Side-chain swaps in a nanobody against Cas2

The target was Cas2, a CRISPR-associated endoribonuclease from Endozoicomonadaceae. The site lay across its strands and the neighboring loops and helices.

Target sequence: MGTRDEMLAAYDVTNNKNRNKLVDQLKDLGLVPIQKSVMWGYLSKAEQSAVMRIYEELLEKTDRAFLIRANLTKQLNKFAGTVPTDIKEPQAYDIL

Starting nanobody: EVQLVESGGGLVQAGGSLRLSCVASGIDIDDLPFAWYRQPPGNERDWVATILDGWVFYADSVKGRFTVSRDNAKNTLYLQMNSLEPEDTATYYCWDVENKIWGQGTLVTVSS

Predicted complex (target, then binder):
């Protein structure tokens, strides 16, 4: 088992079949979706290379994608939007 | 050695509810990342949800009906499934994102 890096994969793929294949192959490498068109997880160097080969195979001329090292687990205070409500206490203006 | 064991699956009628459990051993689940997947009969595994610390991300098809939670005292992840539909029929798996370990799965069958 080699060293794994925390990685963030993002893509803009317009063809639905290609996008579904891309997502399936990234899942097979152990990445999980965290928002639309963004997947995250831990990849070895070989797995990172596999992601780049998957991009090369499935992306068309107008598609875009990248893979970067991330420090996402230390940056959760930089997340915004809808959060899980099962542990959030009600507030005066949460009347919706 | 890290192991994940799902349970709570069974037969339920459409509109019903089930709560699945994923019990971890060999690690404390704490704030570590996990995911739920499901595999409908004859199909590939589909992503259901990801939990990352206090954040939960859901597939569009289950949003509003399914809720993920964790109980660190019991070292257990939960998937509360409400308003079940026949299309939710699948074997449900939990996935340890960091250690890349699948559970054994638990079968959910939703009848019309």
């Amino acid at each position: 088992m080699g060293t794994r890096d925390e990685m963030l994969a993002a893509y803009d793929v317009t063809n639905n079949k290609n996008r579904n294949k891309l997502v399936d192959q990234l899942k097979d490498l152990g990445l999980v979706p965290i928002q639309k068109s963004v997947m995250w997880g831990y990849l070895s160097k070989a797995e990172q290379s596999a992601v780049m080969r998957i991009y090369e195979e499935l992306l068309e001329k107008t598609d875009r994608a990248f893979l970067i090292r991330a420090n996402l687990t230390k940056q959760l205070n930089k997340f915004a939007g809808t959060v899980p409500t099962d542990i959030k206490e009600p507030q005066a203006y949460d009347i919706l | 050695e890290v192991q994940l064991v799902e349970s709570g699956g069974g037969l339920v009628q459409a509109g019903g509810s089930l709560r699945l459990s994923c019990v971890a051993s060999g690690i404390d689940i704490d704030d570590l990342p996990f995911a739920w997947y499901r595999q409908p009969p004859g199909n590939e595994r589909d992503w259901v949800a990801t939990i990352l610390d206090g954040w939960v991300f859901y597939a569009d098809s289950v949003k509003g009906r399914f809720t993920v939670s964790r109980d660190n005292a019991k070292n257990t992840l939960y998937l509360q499934m409400n308003s079940l539909e026949p299309e939710d029929t699948a074997t449900y798996y939990c996935w340890d994102v960091e250690n890349k370990i699948w559970g054994q799965g638990t079968l959910v069958t939703v009848s019309s």

All structures and binding outcomes here were computed predictions, and none was tested by experiment. Residues are numbered sequentially along each chain, not by an antibody scheme.

At the start, the nanobody's CDR2 lay against a hydrophobic stretch of the target that included V32, I34, W40 and F79, while CDR3 reached toward target G30, Y42 and E47. Each step swapped one or two binder residues in the incumbent, the best design up to that point.

Step 1. F57→L in CDR2 was paired with E98→V in CDR3. F57 had rested on target I34 and F79, and E98 on target Y42. Predicted affinity was essentially unchanged, so the incumbent stayed. L57 kept I34 but traded F79 for target Q35, and V98 still met Y42, suggesting that both positions allowed some latitude.

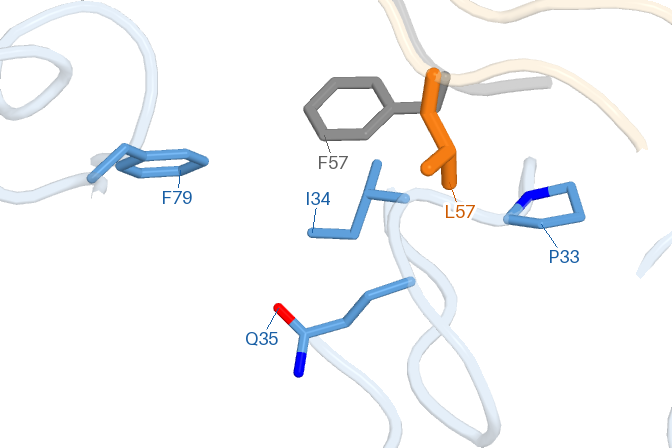
F57→L, with the old side chain gray, the new one orange, and target P33, I34, Q35 and F79 blue. In every panel, a dashed line is a polar contact in that particular model; a bond that most other predictions lack is treated as absent in the text.

Step 2. T50→F replaced a CDR2 threonine that touched target V32 and hydrogen-bonded to the backbone of target P33. The swap was expected to reduce affinity and was dropped. No reliable pose emerged, but phenylalanine cannot make that side-chain bond and may have been too bulky.

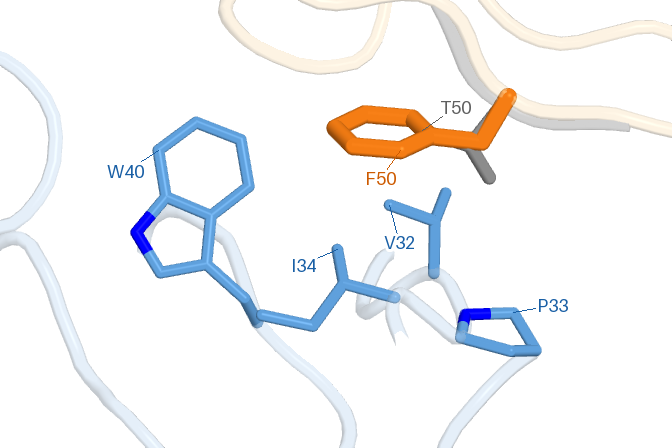
T50→F overlaid on the earlier pose, with target V32, P33, I34 and W40.

Step 3. V56→I in CDR2 came with K100→Y in CDR3. V56 had no consistent partner. K100 formed a salt bridge with target E47, hydrogen-bonded to the backbones of target L29 and Y42, and lay against the like-charged target R4. Expected affinity fell sharply, and neither swap was kept. The variant could not be placed reliably; losing lysine's polar network was the likelier cause, though the swaps were not separated.

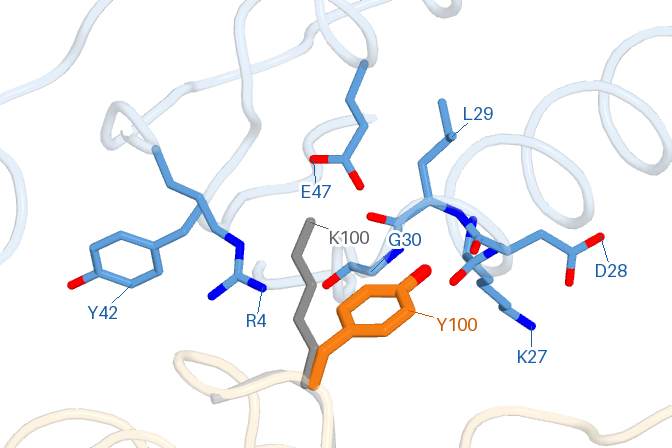
K100→Y overlaid on the earlier pose, with target R4, L29, Y42 and E47.

Step 4. T50→N put an amide where threonine had met target V32 and P33. It was expected to reduce affinity and was set aside. The pose was uncertain, but polarity alone apparently could not replace the shape and short reach of threonine.

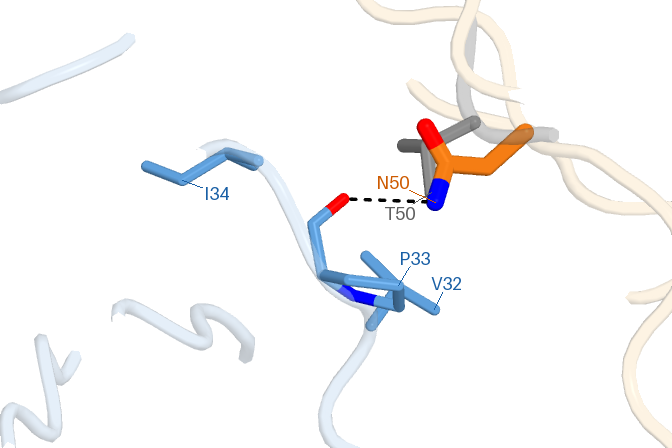
T50→N beside target V32, P33 and I34.

Step 5. F57→D exchanged the ring lying on target I34 and F79 for a carboxylate. Predicted affinity declined, so F57 remained. There was no dependable pose to inspect, although a charge would probably be costly to bury against two hydrophobic side chains.

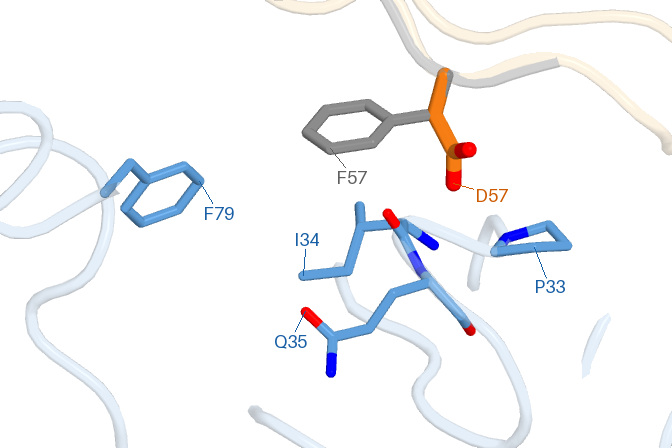
F57→D overlaid on the earlier pose, with target I34, Q35 and F79.

Step 6. W55→N removed a large CDR2 ring from target F79, A80 and V83. This was expected to enhance affinity, and the variant became the incumbent. N55 still touched F79 and both contacted and hydrogen-bonded to target T82, while binder I51 reached target T85. The smaller residue may have let CDR2 settle closer to this target loop.

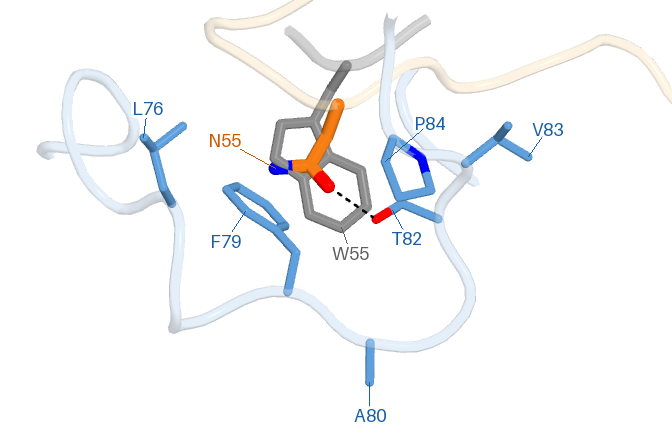
W55→N among target F79, A80, T82 and V83.

Step 7. G54→Y added a ring to a CDR2 glycine whose backbone hydrogen-bonded to that of target T85. A large reduction in affinity was predicted, and the swap was rejected. No convincing pose was found. A backbone bond does not in itself require glycine, so the contacts left the result unexplained.

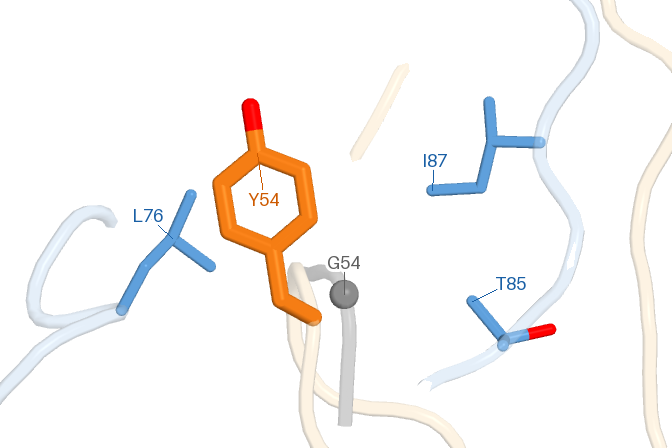
G54→Y overlaid on the earlier pose, with target L76, T85 and I87.

Step 8. D53→Q lengthened and neutralized a CDR2 residue that leaned on target L76. Affinity was expected to stay about level, and D53 was retained. Q53 instead touched target T73 and bonded to its backbone, while binder R70 gained a backbone bond with target K88. The gains and losses perhaps balanced.

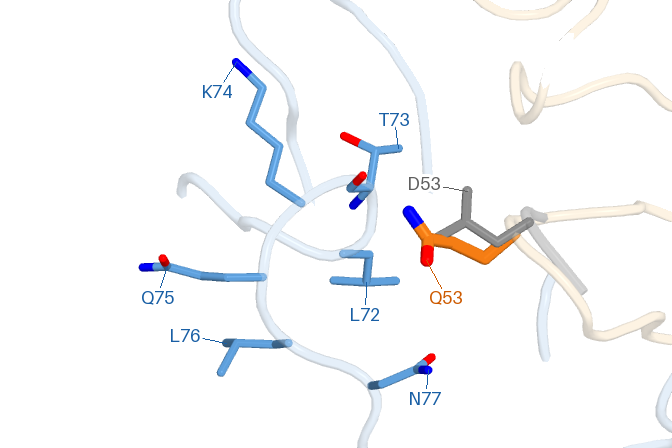
D53→Q near target T73, K74 and L76.

Step 9. E98→R reversed the charge of a residue that lay on target Y42 and bonded through its backbone to target R4. Expected to enhance affinity, it was carried forward. R98 kept both interactions, and binder L52 picked up target T73. With no new partner for the arginine, the contacts offered little explanation.

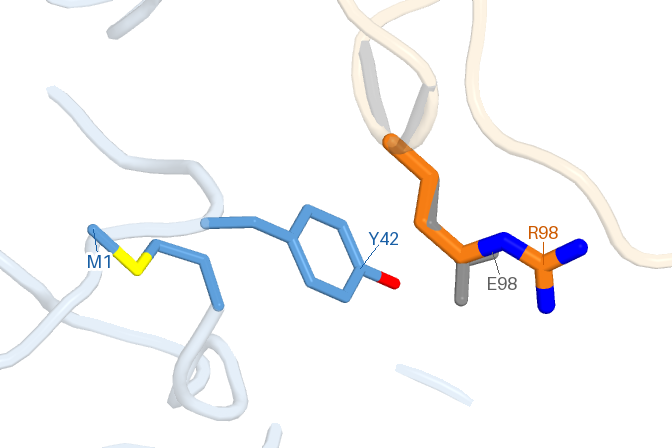
E98→R with target M1 and Y42.

Step 10. T50→I preserved threonine's branched shape beside target V32 but removed its hydroxyl, the group bonded to the backbone of target P33. The swap was expected to reduce affinity severely and was discarded. Like the other replacements here, it gave no trustworthy pose, which pointed to a need for a small, precisely placed hydrogen-bonding group.

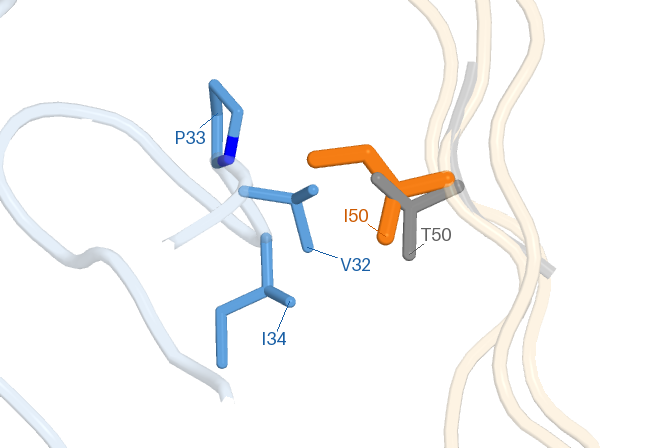
T50→I overlaid on the earlier pose, with target V32, P33 and I34.

Step 11. W95→F trimmed the CDR3 aromatic that covered target G30. Predicted affinity rose, making this the incumbent. F95 touched both G30 and target V32; binder A35 also reached V32, binder K100 reached G30, and binder D53 met target T73. The smaller ring probably allowed a closer fit.

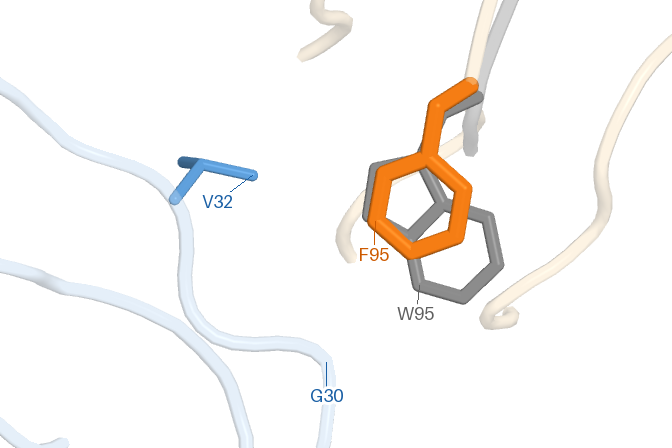
W95→F against target G30 and V32.

Step 12. K100→Q neutralized the lysine that paired with target E47, bonded to the backbones of target L29 and Y42, and touched target R4 and G30. The predicted loss of affinity was large, so lysine stayed. Although the pose was unresolved, this lone swap suggested that the charged amine was worth more than any relief from repulsion by R4.

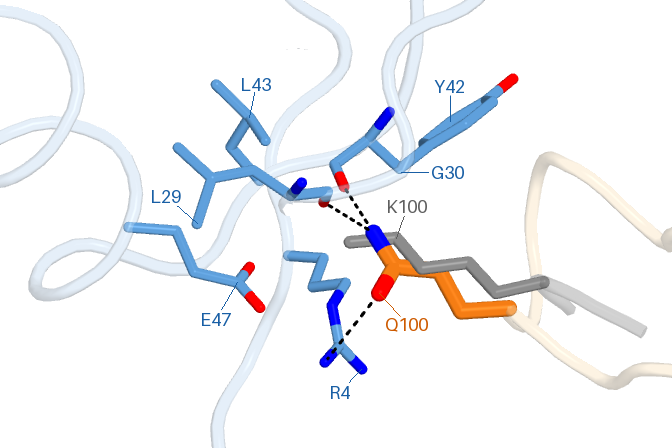
K100→Q among target R4, L29, Y42 and E47.

Step 13. L52→I and G54→Y were made together in CDR2. L52 had contacted target W40 and L72, and G54 the backbone of target T85. The pair was expected to enhance affinity, and both entered the incumbent. Those contacts survived, with I52 adding target T73 and Y54 lying on target I87. Tyrosine had fared very badly in step 7, so its value apparently depended on context, whether I52, the intervening R98 and F95, or some combination.

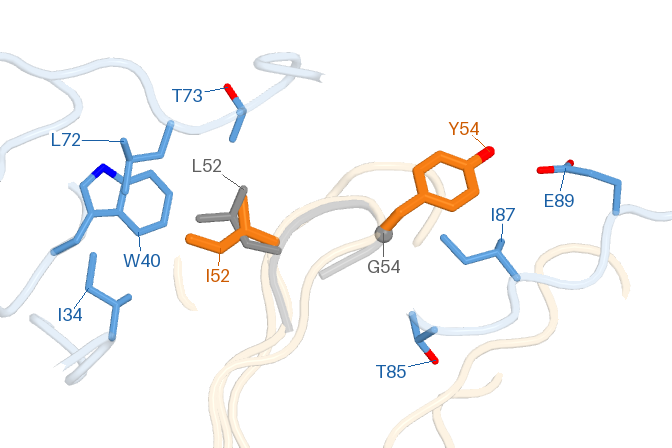
L52→I and G54→Y with target W40, L72, T73, T85 and I87.

Step 14. N55→R accompanied R98→F. N55 had touched target F79 and bonded to target T82, while R98 had met target R4 and Y42. Together they were expected to reduce affinity greatly, and the incumbent stood. Without a credible pose neither could be singled out, though the long arginine may have disrupted the fit at T82.

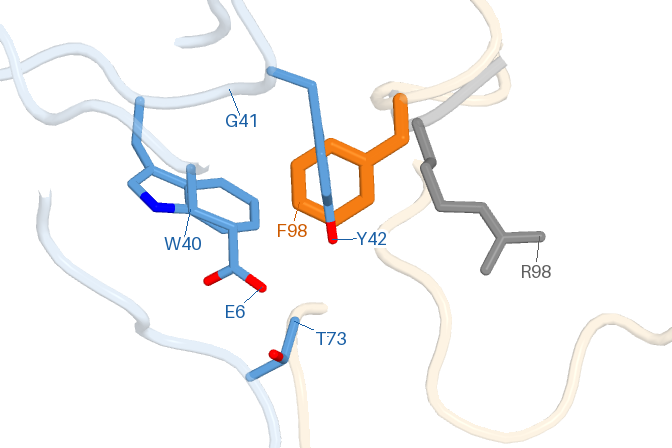
R98→F overlaid on the earlier pose, with target W40, G41 and Y42.

Step 15. Y54→F was combined with V97→E. Y54 had engaged target T85 and I87, and V97 in CDR3 had nestled among target V32, W40 and Y42. Modelled affinity dropped steeply, and both swaps were abandoned. The binding geometry was uncertain, but a charge in that hydrophobic cluster seemed a likelier cause than the missing hydroxyl.

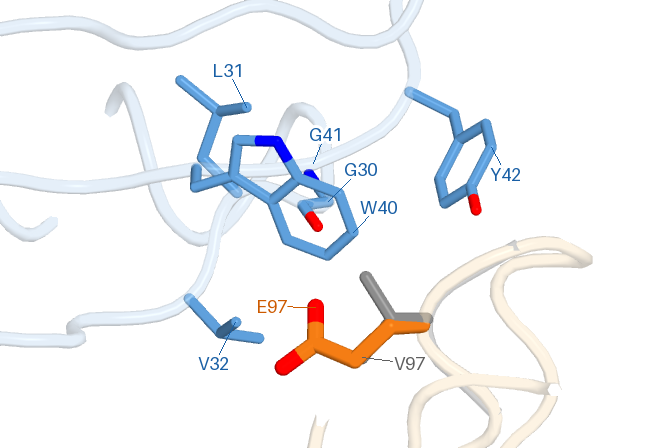
V97→E overlaid on the earlier pose, with target V32, W40 and Y42.

Step 16. N99→V changed a CDR3 residue that only grazed target R4. It was expected to reduce affinity and was not adopted. V99 remained just as peripheral, but binder P33 lost target Y42, and CDR2 contacts shifted from target T73 and K74 toward L76. The effect may therefore have been indirect, through loop shape.

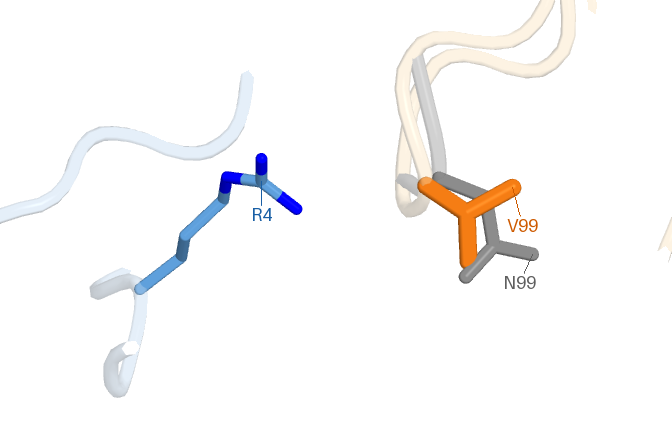
N99→V beside target R4.

Step 17. A35→Y in CDR1 went in with R98→Y. A35 had touched target V32, and R98 target R4 and Y42. Predicted affinity was much reduced, leaving the incumbent in place. Y98 stayed by the same partners, but Y35 now met target I87, K88 and P90. Binder Y37 lost target K27 and V32, and binder R45 lost its bond to K27. The nanobody had apparently reoriented, perhaps because a ring would not fit at position 35.

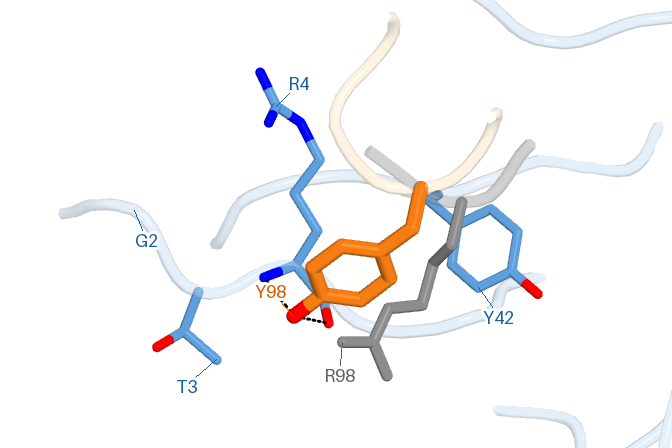
R98→Y with the earlier binder overlaid on the new pose, near target G2, T3, R4 and Y42.

Step 18. I52→V and N99→P altered one residue lying on target W40, L72 and T73 and another that brushed target R4. This pair was expected to reduce affinity and was left out. Both positions kept their partners, but binder P33 lost target Y42. Looser packing by valine or a proline-constrained CDR3 could have been responsible.

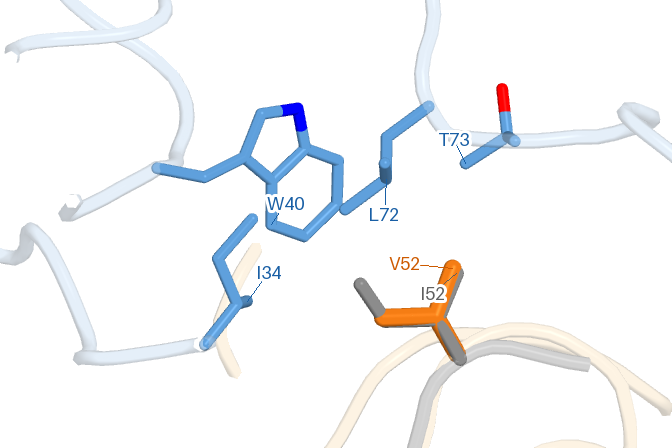
I52→V with target I34, W40, L72 and T73.

The best design came from step 13 and carried L52→I, G54→Y, W55→N, W95→F and E98→R. Together these swaps were expected to enhance affinity greatly over the start.

Final nanobody: EVQLVESGGGLVQAGGSLRLSCVASGIDIDDLPFAWYRQPPGNERDWVATIIDYNVFYADSVKGRFTVSRDNAKNTLYLQMNSLEPEDTATYYCFDVRNKIWGQGTLVTVSS

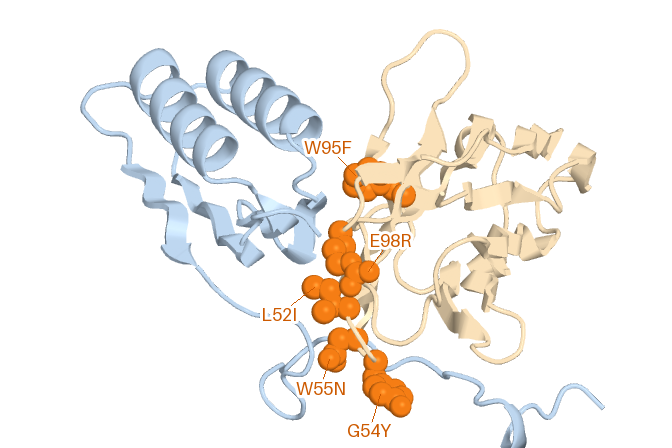
The final complex, with the target pale blue, the binder pale orange and the changed side chains as orange spheres.

The predictions favored a close hydrophobic fit over target G30, V32, W40 and Y42, supplied by binder P33, A35, I52, F95 and V97, with binder F57 covering target I34 and F79. Two polar binder residues tolerated none of the replacements tried: T50, with its short hydroxyl at the backbone of target P33, and K100, with its amine at target E47 and the nearby backbone.

Along the target loop from T82 to K88, the favored design made backbone hydrogen bonds through binder Y54, V56, V68, R70 and N72, plus a side-chain bond through N55. Smaller residues did better than tryptophan at binder positions 55 and 95, and arginine did better than glutamate at 98. Tyrosine at 54 was favored only in a design that also had I52, F95 and R98.

The predictions argued against an acid at binder position 57 and valine at 99. Less certainly, since the evidence came from paired swaps, they also disfavored an acid at 97, arginine at 55 and a bulky ring at 35.